User: The target is the bacterial ribonuclease VapC: MGLLLDSDVIIDHLNNKSDYLSSIVSISKEDLFISIINWSEIMYGIRKSKSPIKATKQFTSFIIDLDIKIFELDLKVADKFIDIKIDLEKKGTRLEDFDLIIASTAIVNNLTLITKNVKHFSRIPDIQIYPKITS

The starting nanobody, numbered sequentially rather than by an antibody scheme, is: QVQLQESGGGLVQPGGSLRLSCTASESTVIDSTAGWYRQISGKERELVARIRSRLKSIDYSDSVKGRFTITRDNTKNTVYLQMNSLKRGDTAVYYCNAKVFIDYETTDIWGQGTQVTVSS

Co-folded model of the target and the binder:
Amino acid sequence: MGLLLDSDVIIDHLNNKSDYLSSIVSISKEDLFISIINWSEIMYGIRKSKSPIKATKQFTSFIIDLDIKIFELDLKVADKFIDIKIDLEKKGTRLEDFDLIIASTAIVNNLTLITKNVKHFSRIPDIQIYPKITS
Amino acid sequence: QVQLQESGGGLVQPGGSLRLSCTASESTVIDSTAGWYRQISGKERELVARIRSRLKSIDYSDSVKGRFTITRDNTKNTVYLQMNSLKRGDTAVYYCNAKVFIDYETTDIWGQGTQVTVSS
């Protein structure tokens, strides 16, 4: 169905720290998405940076080049977030609310999450996480 | 208002060459995804060549690969299409395209088109 890009993967790409995203995009023909949380995290860092106008252009050019769509937070995602949060509390596991909203966006929209924090997100039930490609 | 202006079209014999130019009215319009499309009479508009800056990639349609070359000069806000070894099947209206991010979505900006006619 599609891939949801976590903020860390995008930030590393924009800072020229990794070819990971480029390698995935070259192999996969899936549609690409970010959540409103990912937008917010990236733009927060951009607006605090030394060159916010230049960094904004780099980010929006990245969105353009990959035809990335942005998922907003709706009631279906919010309901899923609540269910996951309660379930993890019962299990004694705590994750940040922003991460739970990102995961809920992926689950509700049947997306596979691309993140560098595989172990972190793997604790969330029903999430699909893109594996690192070895061959 | 952001505008794209094409030039360089015309009549040429088979085997000939043309260079199309597309100049943007503002400096940030063609520095992301920009390229050339064409509409052959009676057909849908189709991709010819495209530059994607963040992916550092250039795409060509199979029908023009090896014959056409897209380049960009950001200091002149211009995208070029060098068209060599032209064939009758290349006759079309050629449109410049650039993608911009407006109102939280990617939007296409199109030129008015320039006619290329390959005929003996």

Expert: All structures and binding effects discussed here are computed, not measured.

User: Binder S32, in CDR1, hydrogen-bonds to target S61 and rests against S61 and I64. Describe how the S32H variant binds compared with its parent, the starting design.

Expert: It is predicted to bind about as well, so the parent stays. Histidine keeps those contacts and adds target T60. Elsewhere, binder D31 gains packing against target K57, but binder T28 loses its backbone hydrogen bond to K57, and binder F101 leaves target W39. Gains and losses may cancel.

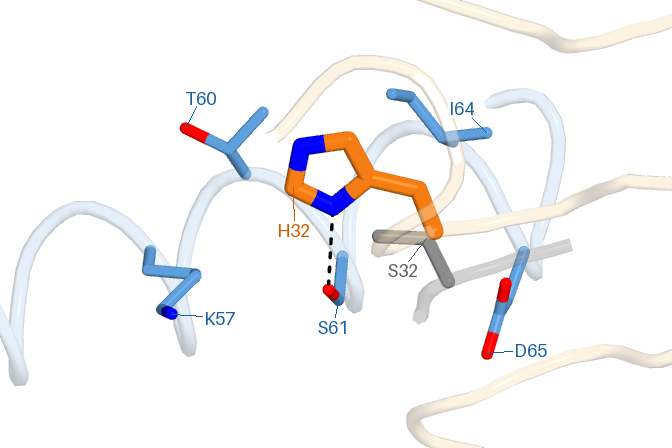
S32H with target K57, T60, S61, I64 and D65 (old side chain gray, new one orange, target residues blue). Each close-up shows one of several predicted models, with close polar atoms joined by dashes; the text goes by what most predictions agree on, which may be fewer bonds.

User: Binder T106, in CDR3, lies against target I64. How does T106M stack up against the parent?

Expert: Far behind it in predicted binding. No reliable pose emerges, so there are no contacts to interpret. Methionine may be too long for this spot.

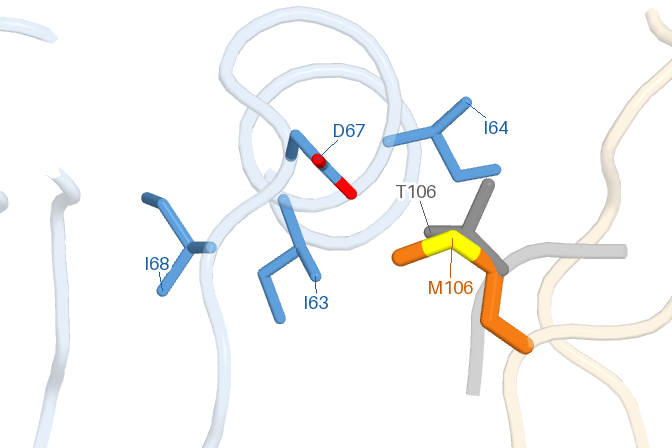
T106M beside target I63, I64, D67 and I68.

User: Back at binder S32, next to target S61 and I64, is S32K worth synthesizing for tighter binding?

Expert: No, it is predicted to bind much worse, and its placement is uncertain. Since histidine fits, lysine's length or positive charge is a likelier problem than added bulk alone, perhaps because target K57 is nearby.

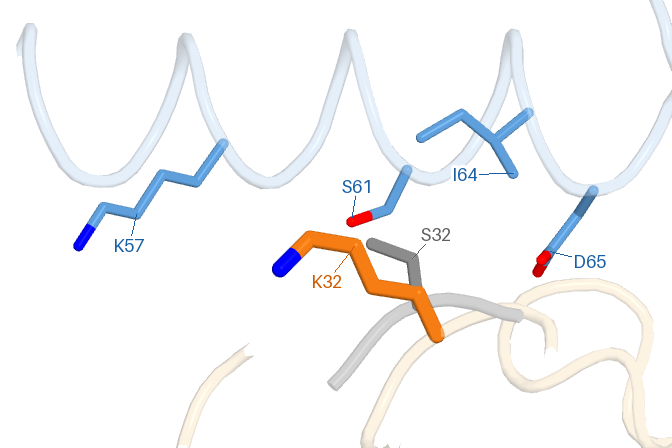
S32K with target K57, S61, I64 and D65.

User: Binder F101, in CDR3, nestles among target W39, T60, I63 and I64. Judge F101H: does binding drop?

Expert: Yes, predicted binding drops sharply, leaving no dependable pose. A polar ring probably suits this largely hydrophobic patch poorly.

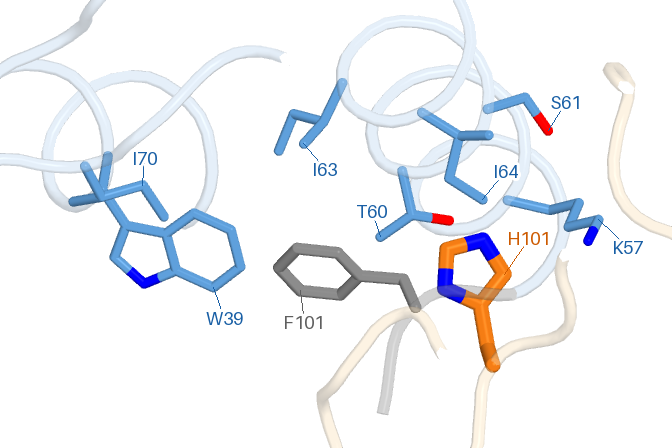
F101H laid onto the parent's pose, with target W39, K57, T60, S61, I63, I64 and I70.

User: If the binder carried F101I at that same patch, would binding get stronger?

Expert: No, it is expected to weaken greatly, and the complex cannot be modelled with confidence. Hydrophobicity alone seems insufficient; isoleucine's branch close to the backbone may fit badly.

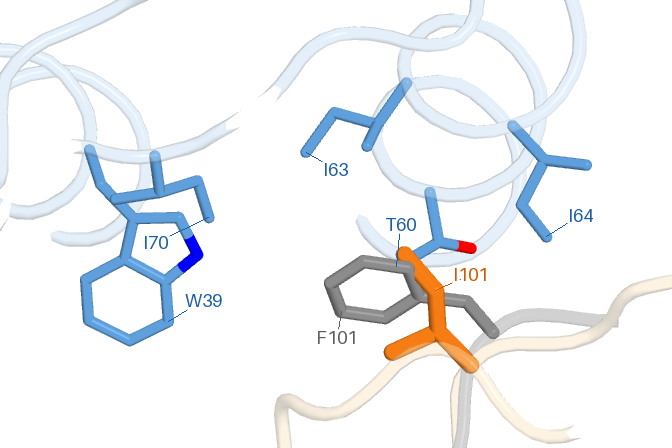
F101I among target W39, T60, I63, I64 and I70.

User: Binder V100, in CDR3, only grazes target I64. Up, down, or flat: binding after V100M?

Expert: Flat, by prediction, so the parent is unchanged. Methionine also just brushes I64, which likely explains the tolerance. Binder D31 gains packing against target K57 without evident benefit.

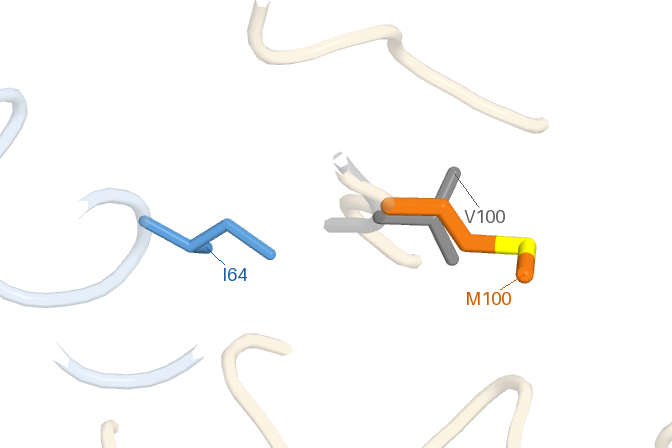
V100M near target I64.

User: Binder S53, in CDR2, makes a backbone hydrogen bond with target D65. Describe how S53R binds compared with the parent.

Expert: It is predicted to bind far more weakly, with no trustworthy pose. Arginine can pair with aspartate, but here its bulk may disturb the loop's approach to D65.

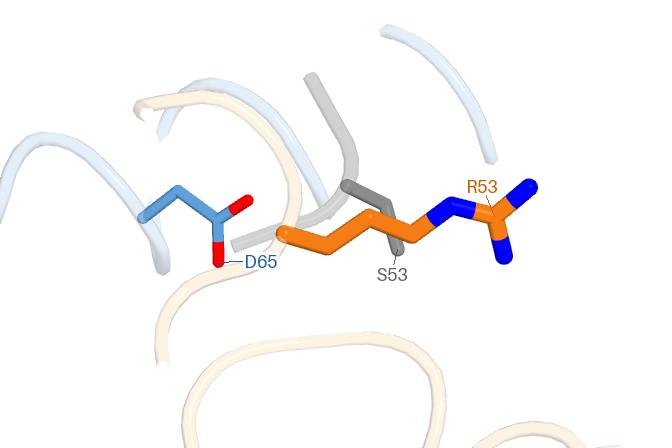
S53R near target D65.

User: Its CDR2 neighbor R52 makes only glancing contact with target D65. Where does R52E stand against the parent?

Expert: Far behind in computed binding, and without a credible pose. Reversing the charge plausibly repels D65, since electrostatic effects reach beyond direct contact.

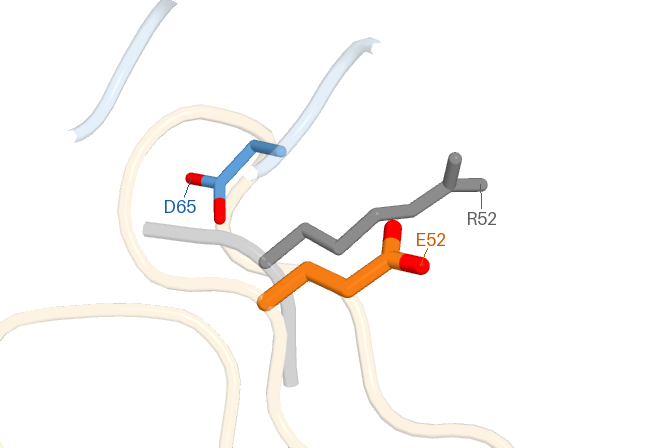
R52E near target D65.

User: Binder R54, also in CDR2, leans on target S61 and D65 and has a backbone hydrogen bond to D65. Is R54A worth making for tighter binding?

Expert: Yes, likely worth it: predicted binding improves, and this variant becomes the parent. Alanine keeps those contacts and also meets target F62. The long arginine seems unnecessary, and a methyl group may let the loop sit more snugly against the helix.

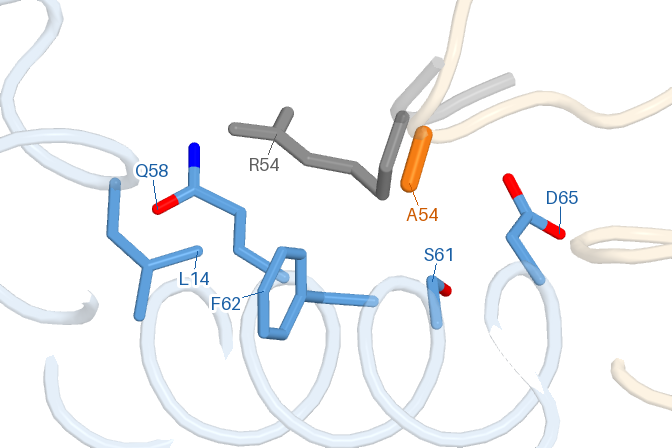
R54A with target L14, Q58, S61, F62 and D65.

User: Binder S32 contacts target S61 and I64, while binder Y104, in CDR3, rests on target W39. Judge S32H plus Y104L: does binding drop?

Expert: No, it climbs in the prediction, and both mutations join R54A in the parent. H32 keeps the S61 hydrogen bond and lies against target K57, T60, S61 and I64. L104 touches target W39 and I70, while binder F101 trades W39 for I70. Better hydrophobic packing may be responsible. S32H alone looks neutral on the starting design, but neither mutation is isolated on this background, so the credit belongs to the pair.

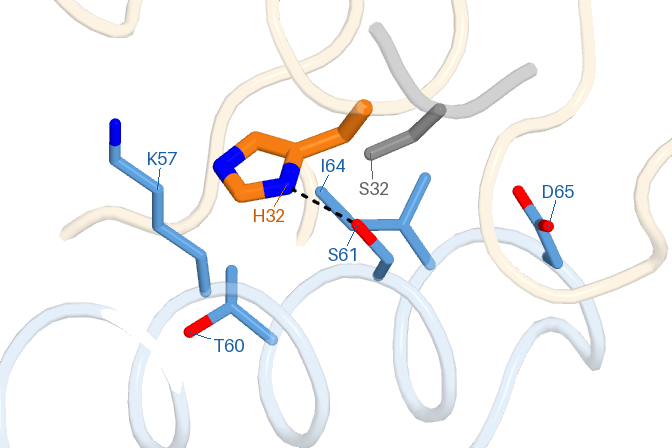
S32H in the double mutation, with target K57, T60, S61, I64 and D65.

User: Binder F101 now touches target T60, I63, I64 and I70. Would F101L strengthen binding?

Expert: Yes, it is predicted to get stronger, and the parent takes on F101L. Leucine retains only T60 and I63, so the contacts do not explain the gain. It is nonpolar, unlike histidine, and branches farther from the backbone than isoleucine, which may ease the fit. Those two variants have an earlier parent, however, so the comparison is imperfect.

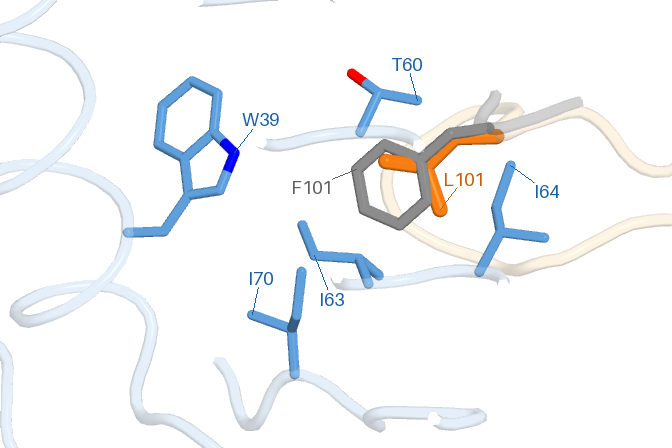
F101L among target W39, T60, I63, I64 and I70.

User: Binder S53 has its backbone hydrogen bond to target D65, and binder T106 sits against target I64. Up, down, or flat after S53I plus T106I?

Expert: Down, as modelled, so neither is kept. I53 preserves the bond and adds target S61, while I106 spreads across target I63, I64 and D67. These broader contacts do not account for the loss, and either mutation could be responsible.

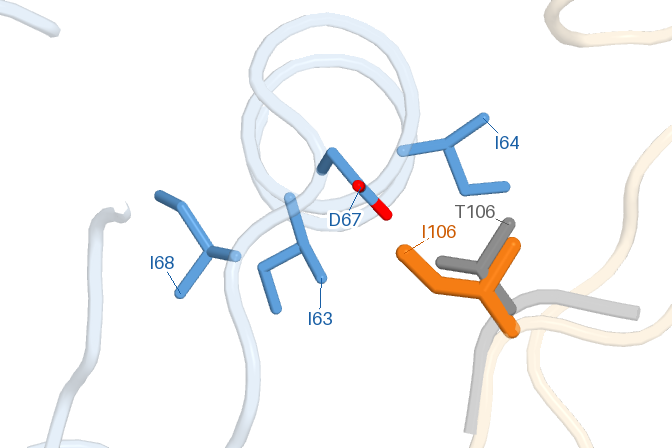
T106I in the double mutation, with target I63, I64, D67 and I68.

User: Describe how S53I alone, at that link to target D65, compares with the parent.

Expert: It is predicted to bind more weakly, although the backbone hydrogen bond survives. Isoleucine may strain the loop. This could explain the double mutation's decline, leaving the effect of T106I alone unknown.

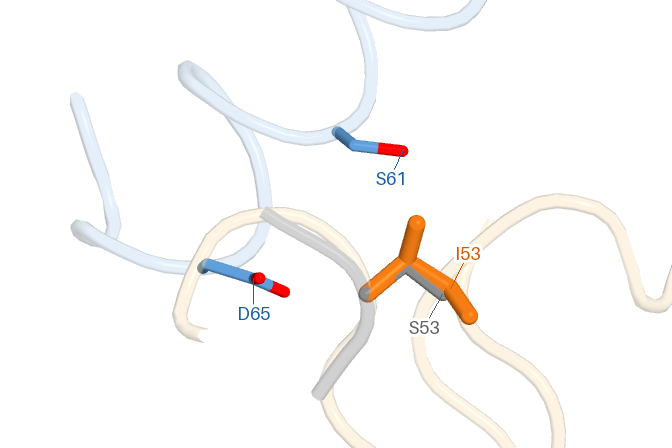
S53I beside target S61 and D65.

User: Binder L101 presses against target T60 and I63. How does L101P stack up?

Expert: Far behind the parent in predicted binding, with no convincing pose. Proline lacks leucine's reach and restricts the backbone, which probably distorts CDR3.

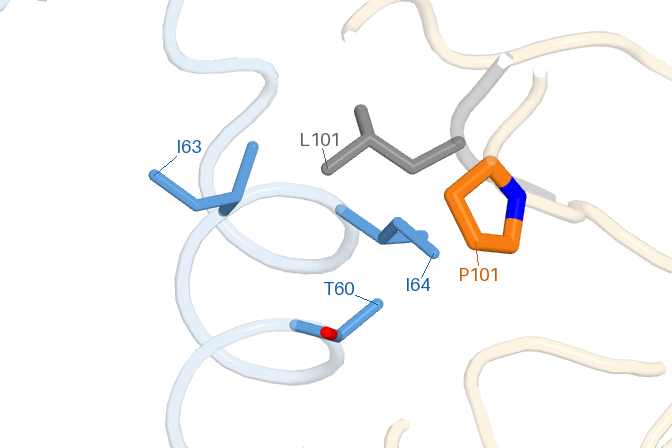
L101P with target T60, I63 and I64.

User: Returning to binder S53 and its backbone bond to target D65, is S53F worth synthesizing?

Expert: No, it is expected to bind worse. The bond persists and the ring adds no contact, so the contacts reveal no cause. With arginine and isoleucine also unfavorable, this position seems to prefer a small residue.

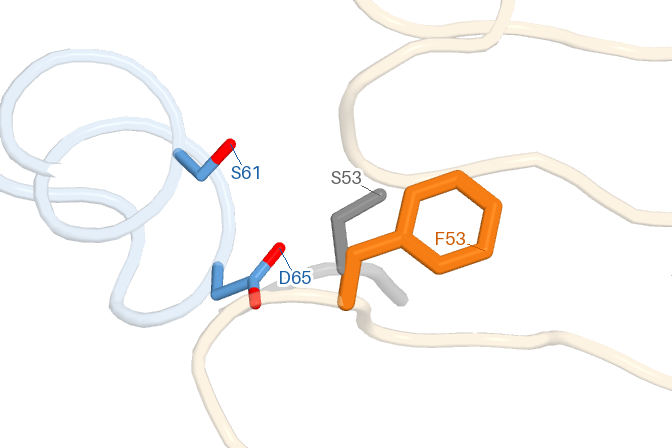
S53F beside target S61 and D65.

User: Which design comes out best, and what does this target want from a binder?

Expert: The best carries S32H, R54A, F101L and Y104L. It is predicted to bind far better than the start, with a confidently modelled interface.

Its sequence is: QVQLQESGGGLVQPGGSLRLSCTASESTVIDHTAGWYRQISGKERELVARIRSALKSIDYSDSVKGRFTITRDNTKNTVYLQMNSLKRGDTAVYYCNAKVLIDLETTDIWGQGTQVTVSS

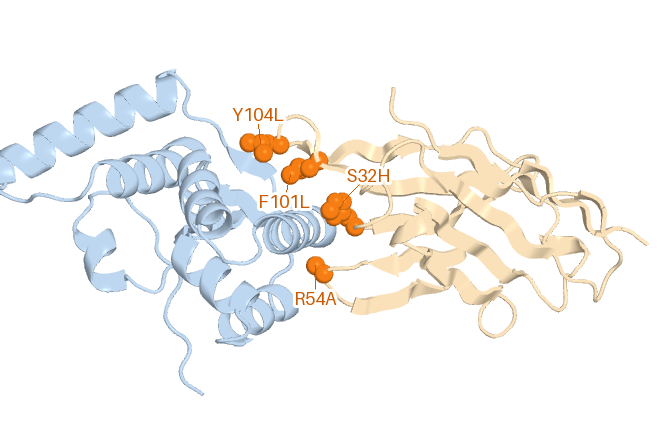
The final complex, with the target pale blue, the binder pale orange and the mutated side chains as orange spheres.

The predictions favor a binder that follows the target's helical surface from K57 to D65. In CDR1, D31 forms a salt bridge with target K57, while H32 and T33 hydrogen-bond to target S61 and D65, respectively. CDR2 holds D65 through backbone hydrogen bonds from positions 53 to 55, and does best with small residues at 53 and 54 and arginine retained at 52. In CDR3, leucines at 101 and 104 cover target T60, I63, W39 and I70, while binder K99 and T106 rest on target I64.

On the binder, the predictions argue against lysine at 32, glutamate at 52, bulky residues at 53, methionine at 106, and histidine, isoleucine or proline at 101.